# Shaping a minibinder's interface with an ArsR/SmtB regulator

The starting design is an 89-residue minibinder modelled against a metalloregulator of the ArsR/SmtB transcription factor family from Pseudonocardiaceae.

Target sequence: MRSDDAISAAGLFKALADPVRVQLVALVRQAPAGEACFCDLADEFDMPQSSLSHHLKILVTAGVLSRERRGTWSWYRIEPGPLETLESLLQPGGPFREHPEDMARRGRCD

Starting design: PPPPTVEYYERLVEILENIMRKINQKEPITKDTVIARLNAFSREEFGEDVPEDLLAQLESLDSDDDDELYDIIQFIQRKAEKRRDALLQ

This is the structural model for those sequences.
């Protein structure tokens, strides 16, 4: 795994390292057409709307979500690239998984 | 002082839309500017401050980020619209 790829992946993990932000990504992904407006997301949480907006900003800054203003509405949408990157890390043969050939190789350390 | 009216909330919604338009045009808008504008409108046109609960989320905002400010202004606008609609029934 290249150093630049590790830096990018770490940024994505940092953006998702909060229960509220994990819930936000799941809610937006499950929304019709993979997008939801701010007020609908705010209805799902018992917290100050300013705190929720800040969580969304962190996700947008990291590229996990994109934000669009439609009239007087803020809309949030899943960006597919970052989630595909995280998925690829965890897939068999990926950098976080033991390679099948390496599983068969066992060294002894003294 | 009389209670807020349909006209009050209609005018509040218009001012909030204008502020959001200025943010879209990249005018330098801060939360303090928004609070001052809304209270000036409310005192000058209706003789009282904006209801504290409408401003609470804006006053608690710790950031001058345009996206976060826009989200909160949108939220206040939806609350004002709901209050207007409740007065119309």
């Amino acid at each position: 795994m290249r150093s630049d790829d590790a830096i990018s992946a770490a940024g994505l993990f940092k953006a998702l390292a909060d229960p509220v932000r994990v819930q936000l990504v799941a809610l937006v992904r499950q929304a019709p057409a993979g997008e939801a407006c701010f007020c609908d997301l705010a209805d799902e949480f018992d917290m100050p709307q300013s705190s929720l907006s800040h969580h969304l900003k962190i996700l947008v800054t990291a590229g996990v979500l994109s934000r669009e203003r439609r009239g007087t509405w803020s809309w949030y949408r899943i960006e597919p690239g970052p989630l595909e990157t995280l998925e690829s890390l965890l897939q068999p043969g990926g950098p976080f998984r033991e390679h099948p050939e390496d599983m068969a190789r066992r060294g002894r350390c003294d | 002082p009389p209670p807020p009216t349909v006209e009050y909330y209609e005018r509040l919604v218009e001012i909030l839309e204008n502020i959001m338009r200025k943010i879209n045009q990249k005018e330098p808008i801060t939360k303090d500017t928004v609070i001052a504008r809304l209270n000036a409108f409310s005192r000058e046109e209706f003789g009282e401050d904006v209801p504290e609960d409408l401003l609470a989320q804006l006053e608690s905002l710790d950031s001058d980020d345009d996206d976060e400010l826009y989200d909160i202004i949108q939220f206040i606008q939806r609350k004002a619209e709901k209050r207007r609609d409740a007065l119309l029934q």

The binder lays its fourth helix across a target surface made of helices, strands and a loop. One end of this helix meets the target's positively charged Lys57, Arg67 and Arg69, the middle faces its Phe38, Ser53, Ser74 and Tyr76, and the other end reaches its Cys39, Thr72 and Trp73. Alongside, binder helix 1 touches target Arg69 and Thr72, while helix 3 meets target Pro48, Gln49 and Ser50.

Each candidate is compared with the parent, meaning the best design so far. All structures, and all judgments of whether a mutation strengthens, weakens or preserves binding, come from computation rather than measurement.

## Along the binder's fourth helix

Problem: Binder Asp67 forms salt bridges with target Lys57, Arg67 and Arg69. What does D67V do?

Solution: It is predicted to destabilize the complex greatly, and the starting design remains the parent. The candidate cannot be placed reliably on the target. A likely reason is that valine offers no negative charge to this cluster of basic side chains.

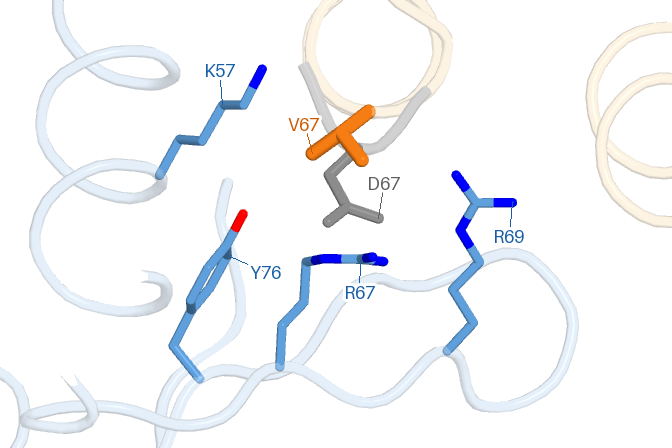
D67V is shown with the old side chain in gray, the new one in orange, and target Lys57, Arg67, Arg69 and Tyr76 in blue. The close-ups each come from a single predicted structure, whose polar contacts are dashed; some don't hold up in repeat predictions, and the text doesn't count them.

Problem: Binder Ile72 rests against target Gln49 and Ser50. How does I72L compare?

Solution: The predicted effect is about neutral, and the parent stays. Leucine touches the same residues, so either hydrophobic shape seems to fit. Elsewhere, binder Phe75 gains contact with target Ala42, while hydrogen bonds from binder Arg78 to target Thr72 and from binder Gln57 to the target's Gln49 side chain disappear.

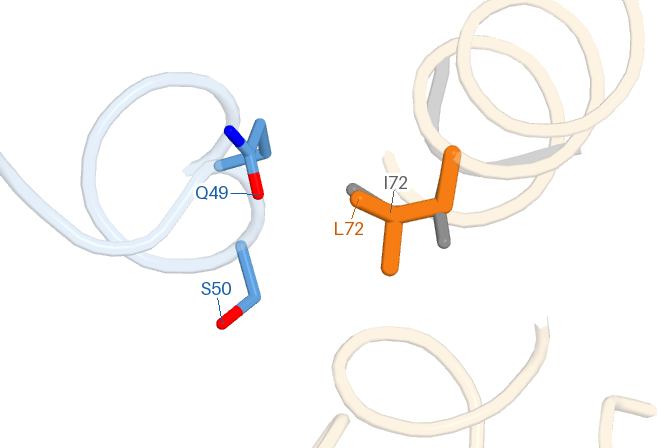
I72L is shown beside target Gln49 and Ser50.

Problem: Binder Gln74 lies against target Cys39, Trp73 and Ser74, and hydrogen-bonds to that serine's backbone. What follows from Q74L?

Solution: The candidate is inferior by the score and is dropped. Its position on the target is uncertain, but leucine's side chain cannot form a hydrogen bond, which may leave the target's backbone without a partner.

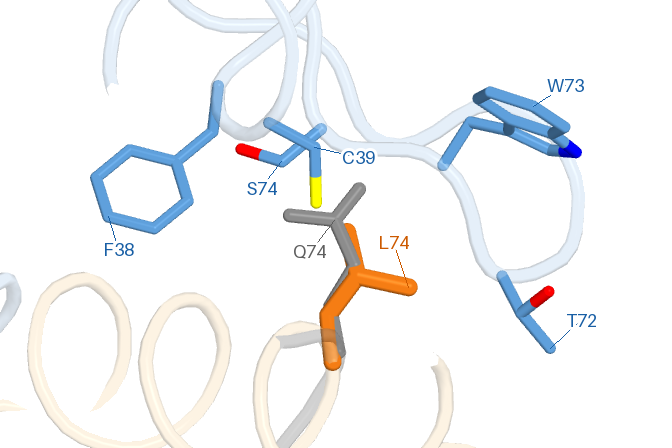
Q74L appears with target Phe38, Cys39, Thr72, Trp73 and Ser74.

Problem: Binder Asp71 touches target Phe38, hydrogen-bonds to target Ser53, Ser74 and Tyr76, and forms a salt bridge with target Arg67. How does D71S fare?

Solution: The predicted effect is strongly negative, so aspartate stays. No dependable bound arrangement emerges. Serine is polar, but it is uncharged and probably too short to link the hydroxyl groups that the carboxylate reaches.

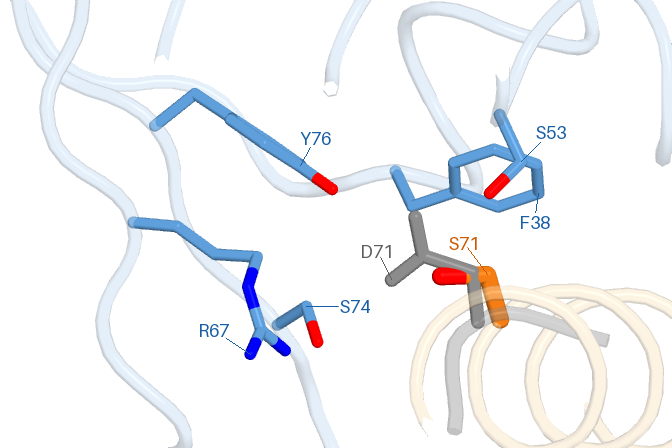
D71S is drawn among target Phe38, Ser53, Arg67, Ser74 and Tyr76.

Problem: D71W/F75Q replaces that same aspartate along with binder Phe75, which leans on target Gln49. What is the result?

Solution: This pair is far inferior by the score and is discarded. The model leaves its contacts unresolved. Tryptophan plausibly crowds the polar site, and glutamine gives up an aromatic surface, but their effects cannot be separated.

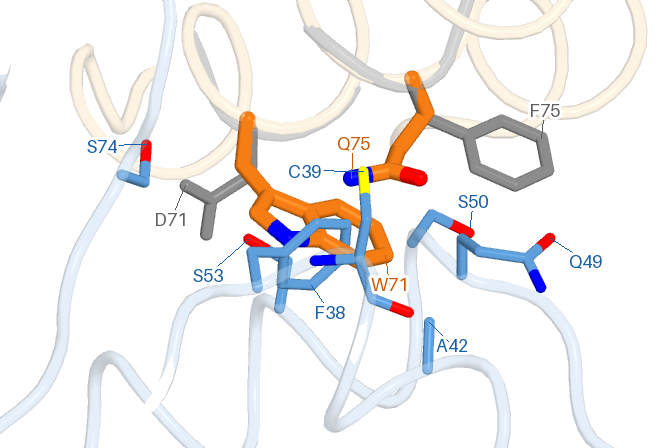
D71W/F75Q is laid onto the parent's pose, with target Phe38, Cys39, Ala42, Gln49, Ser50, Ser53 and Ser74.

Problem: Binder Phe75 contacts target Gln49, and binder Gln77 touches and hydrogen-bonds to target Thr72. What does F75Y/Q77F do?

Solution: It is predicted to stabilize the complex and becomes the parent. Binder Tyr75 reaches target Phe38 and Ala42 as well as Gln49, while binder Phe77 covers target Thr72 without the hydrogen bond. Binder Asn24 loses its bond to target Arg69, and binder Gln57 loses contacts with target Pro48 and the Gln49 backbone. Broader aromatic packing may outweigh these losses, though neither mutation can be credited alone.

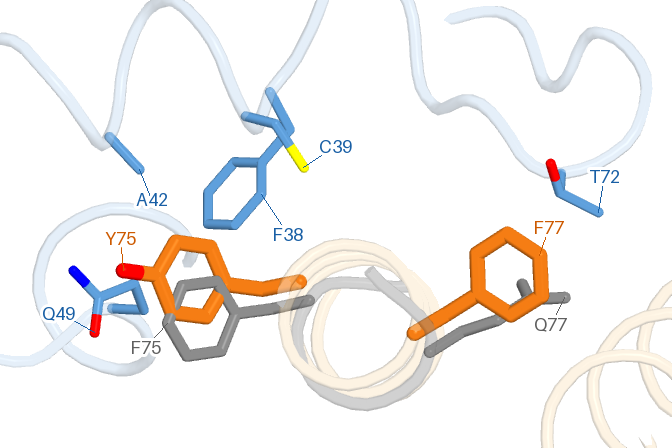
F75Y/Q77F is shown with target Phe38, Cys39, Ala42, Gln49 and Thr72.

## The target's Thr72 loop and nearby polar sites

Problem: Binder Met20 sits against target Thr72, and binder Asp67 pairs with target Lys57, Arg67 and Arg69. How does M20H/D67E compare?

Solution: It is roughly level with the parent by the score and is not carried forward. Histidine still touches the threonine, and glutamate pairs with both arginines but not the lysine. Among other shifts, binder Asn24 regains its bond to target Arg69, while binder Asp71 loses its salt bridge to target Arg67. Keeping the negative charge may be what makes glutamate tolerable.

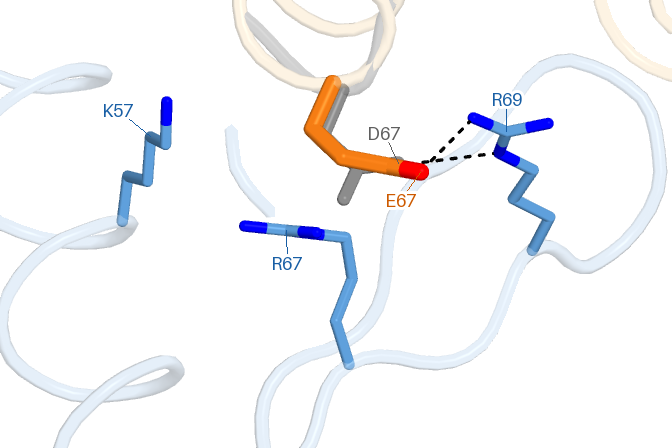
D67E appears with target Lys57, Arg67 and Arg69.

Problem: Binder Gln57 hydrogen-bonds to target Gln49, and binder Asp71 to target Ser53, Ser74 and Tyr76. What comes of Q57N/D71Q?

Solution: A large destabilization is predicted, leaving the parent in place. The candidate has no trustworthy docked position. Glutamine is longer than aspartate and neutral, so it may fit the hydroxyl cluster poorly; the shortening at binder position 57 could also contribute.

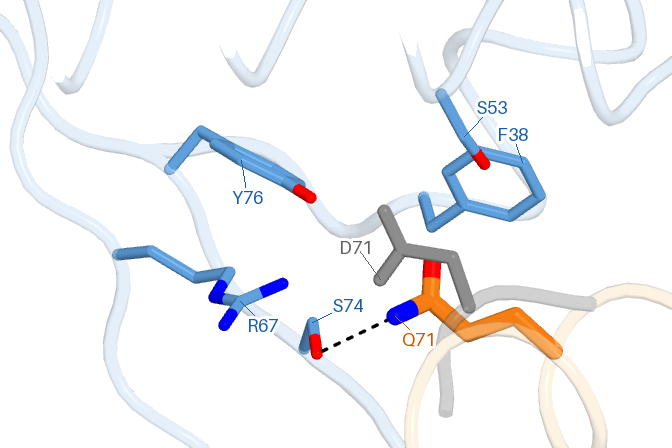
D71Q is drawn with target Phe38, Ser53, Arg67, Ser74 and Tyr76.

Problem: Binder Met20 touches target Thr72 without a hydrogen bond. What happens with M20Q?

Solution: The predicted effect is positive, and M20Q joins F75Y/Q77F in the parent. Glutamine keeps the contact and adds a hydrogen bond to the threonine's backbone. That bond, which neither methionine nor histidine makes here, probably helps. Binder Asn24 also bonds to target Arg69 again, and binder Gln74 gains contact with target Phe38 and Thr72, although some packing elsewhere is lost.

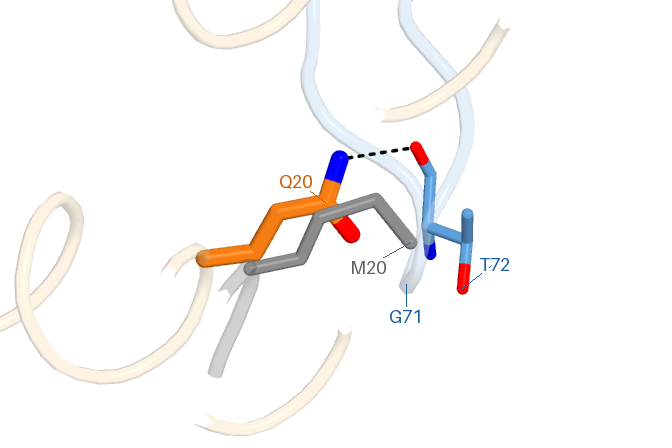
M20Q is shown beside target Gly71 and Thr72.

Problem: Binder Asp67 pairs with the target's basic cluster, while binder Glu68 lies along target Ser53, His54 and Lys57, hydrogen-bonding to the histidine. How does D67S/E68Y fare?

Solution: By the score it is far inferior, and both acids stay. Its placement is too uncertain to assign contacts. Removing neighboring negative charges from a positive surface is a plausible cause, though tyrosine's bulk may matter too.

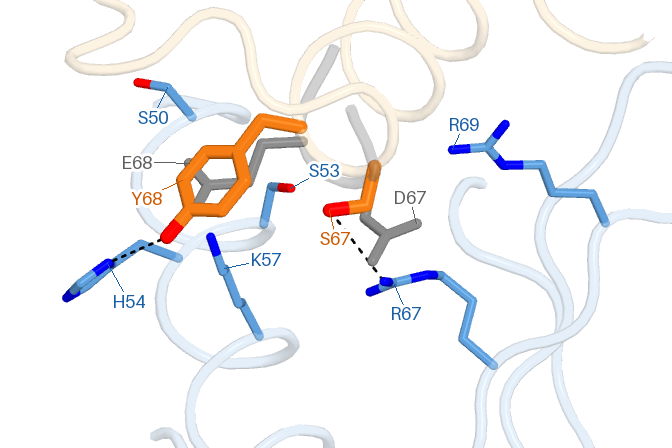
D67S/E68Y appears with target Ser50, Ser53, His54, Lys57, Arg67 and Arg69.

## The rim and center of the interface

Problem: In this parent, binder Glu17 only grazes target Thr72, and binder Gln57 hardly reaches target Gln49. What does E17R/Q57P do?

Solution: The candidate is superior by the score, and both mutations pass into the parent. Binder Arg17 remains at the fringe of target Thr72, and binder Pro57 just brushes target Gln49 and Ser50. These contacts do not explain the gain, and neither mutation is tested alone.

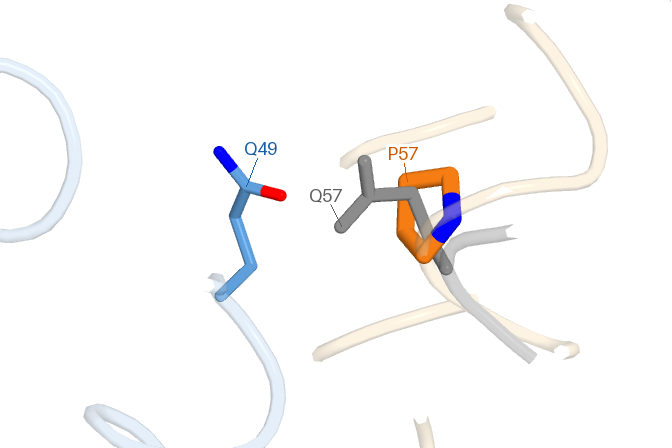
Q57P is shown near target Gln49.

Problem: Binder Asp71 now lacks its salt bridge, but still touches target Phe38 and hydrogen-bonds to target Ser53, Ser74 and Tyr76. What follows from D71L?

Solution: The mutation is predicted to destabilize the complex severely and is not kept. No reliable model of the bound state results. Leucine branches much as aspartate does, which suggests that the site needs the carboxylate's hydrogen bonds as well as its shape.

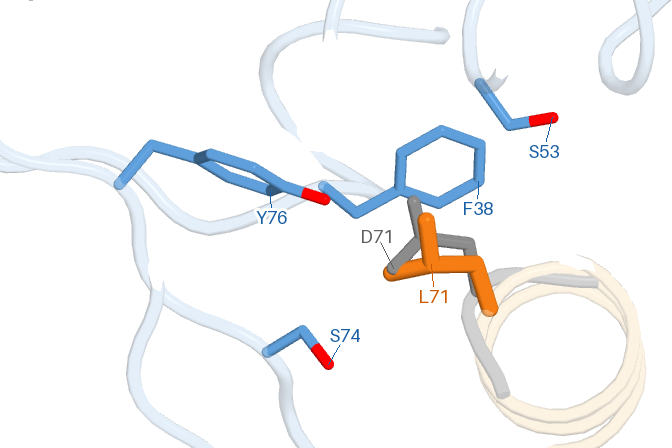
D71L is drawn among target Phe38, Ser53, Ser74 and Tyr76.

Problem: Binder Glu68 contacts target Ser53, His54 and Lys57, and binder Phe77 rests on target Thr72 and Trp73. How does E68D/F77Y compare?

Solution: Its predicted effect is strongly negative, and the parent stands. Tyrosine keeps the ring's contacts, but binder Asp68 trades glutamate's packing and histidine bond for a hydrogen bond to target Ser53. Binder Asp67 also loses its salt bridge to target Lys57. The shorter acid may lack the necessary reach, although a cost from tyrosine cannot be excluded.

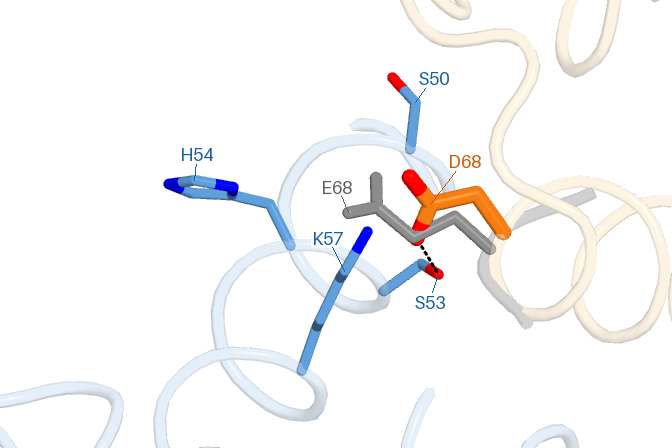
E68D appears with target Ser50, Ser53, His54 and Lys57.

Problem: Besides its hydrogen bonds, binder Asp71 makes contact with the aromatic target residues Phe38 and Tyr76. What happens with D71Y?

Solution: The candidate is far inferior by the score and is set aside. How it would sit is unclear. Tyrosine's ring is probably too large for the site, and its hydroxyl a poor substitute for a compact carboxylate.

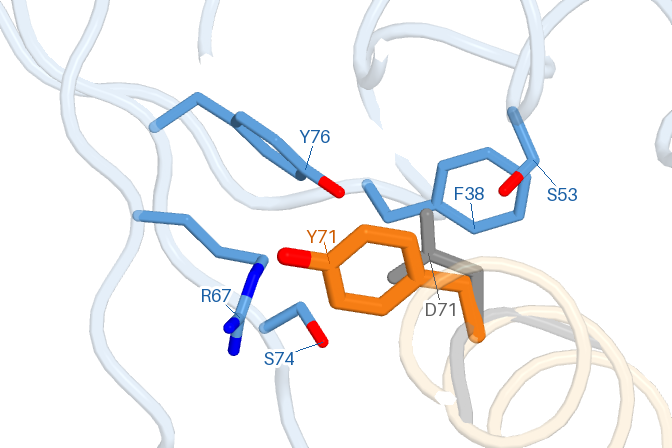
D71Y is laid onto the parent's pose, with target Phe38, Ser53, Arg67, Ser74 and Tyr76.

Problem: Binder Pro57 skims target Gln49 and Ser50, while binder Gln74 touches target Phe38, Thr72 and Trp73 and hydrogen-bonds to target Ser74. What does P57F/Q74N do?

Solution: It is predicted to destabilize the complex greatly, so neither mutation is retained. The new contacts cannot be established. Asparagine keeps the amide but may fall short of the serine, and phenylalanine could be awkward at the rim.

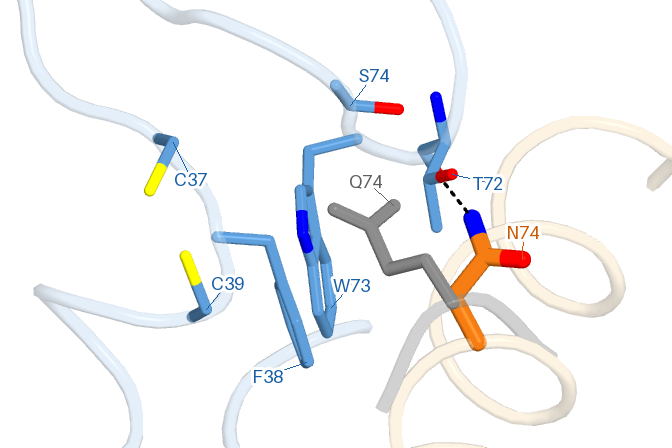
Q74N is shown with target Cys37, Phe38, Cys39, Thr72, Trp73 and Ser74.

## Around the target's Arg69

Problem: Binder Arg17 scarcely meets target Thr72, while binder Tyr70 lies against target Arg69 and hydrogen-bonds to the backbone of target Gly71. How does R17H/Y70R fare?

Solution: The predicted effect is large and negative, and the parent is unchanged. Histidine stays peripheral, but binder Arg70 loses tyrosine's contacts and brings a positive charge close to target Arg69. Binder Asp67 stops pairing with that arginine, and hydrogen bonds to target Ser50 and Ser74 are lost. Charge repulsion is a likely contributor, though the pair does not isolate it.

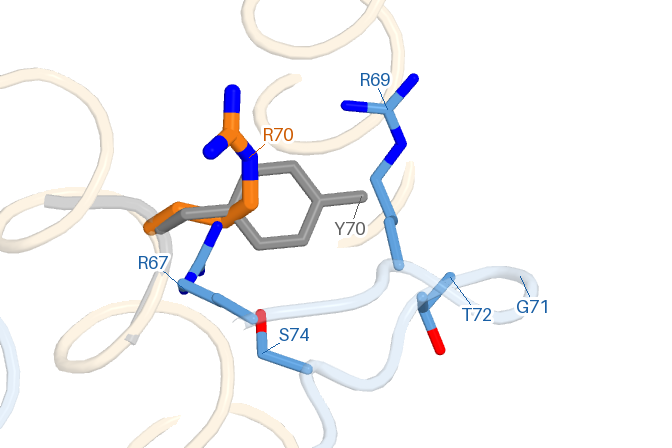
Y70R is drawn with target Arg67, Arg69, Gly71, Thr72 and Ser74.

Problem: Binder Ile23 lightly touches target Arg69, and binder Asn24 hydrogen-bonds to it. What comes of I23E/N24D?

Solution: The pair is inferior by the score and is not adopted. Both new acids form salt bridges with target Arg69, and binder Asp71 regains one with target Arg67, so the contacts do not account for the decline. Adjacent acids might repel each other, or losing isoleucine might loosen the binder's own packing.

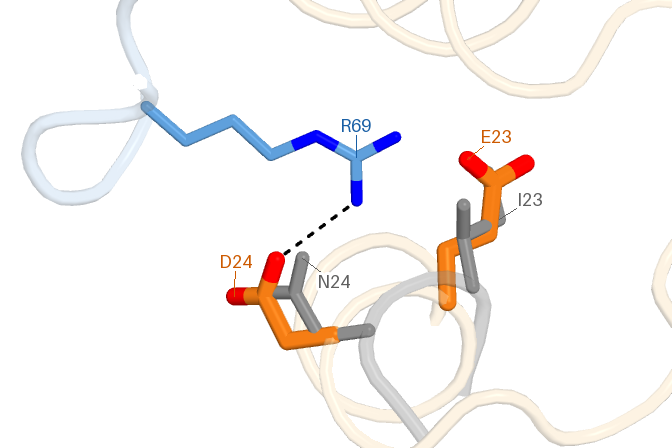
I23E/N24D is shown beside target Arg69.

## The whole interface

The best design carries E17R/M20Q/Q57P/F75Y/Q77F. It is far superior to the start by the score, and its interface is predicted with confidence.

Final design: PPPPTVEYYERLVEILRNIQRKINQKEPITKDTVIARLNAFSREEFGEDVPEDLLAPLESLDSDDDDELYDIIQYIFRKAEKRRDALLQ

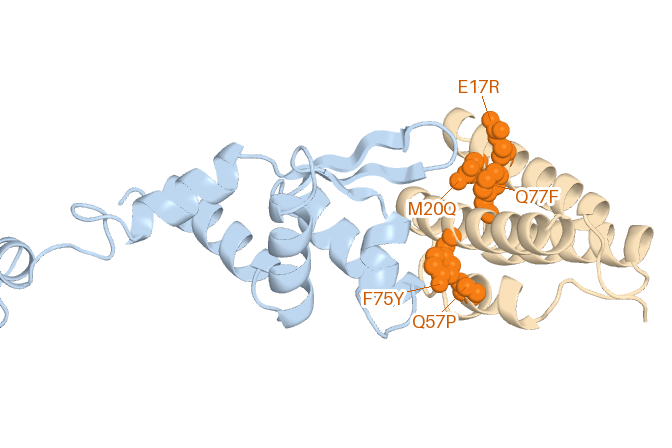
The final complex has the target in pale blue and the binder in pale orange, with side chains that differ from the start as orange spheres.

The predictions favor a binder whose fourth helix carries a closely fitted polar center. The clearest preference is for binder Asp71, whose compact carboxylate links target Ser53, Ser74 and Tyr76; every candidate replacing it is far inferior by the score. Binder position 67 appears to need a negative charge facing the basic cluster. The long polar side chains of binder Glu68 and Gln74 seem suited to reaching target His54 and Ser74, and binder Tyr70 to lying against target Arg69, although much of that evidence comes from paired mutations.

Around this center, the predictions favor binder Tyr75 and Phe77 together, and binder Gln20 bonding to the target's Thr72 backbone. Binder position 72 accepts isoleucine or leucine, and the binder's Arg17 and Pro57 are favored as a pair for unclear reasons. The predictions argue against stripping the central acids, shortening the long polar side chains, making the center hydrophobic, or placing a positive charge beside target Arg69. Extra salt bridges to that arginine do not guarantee better predicted binding.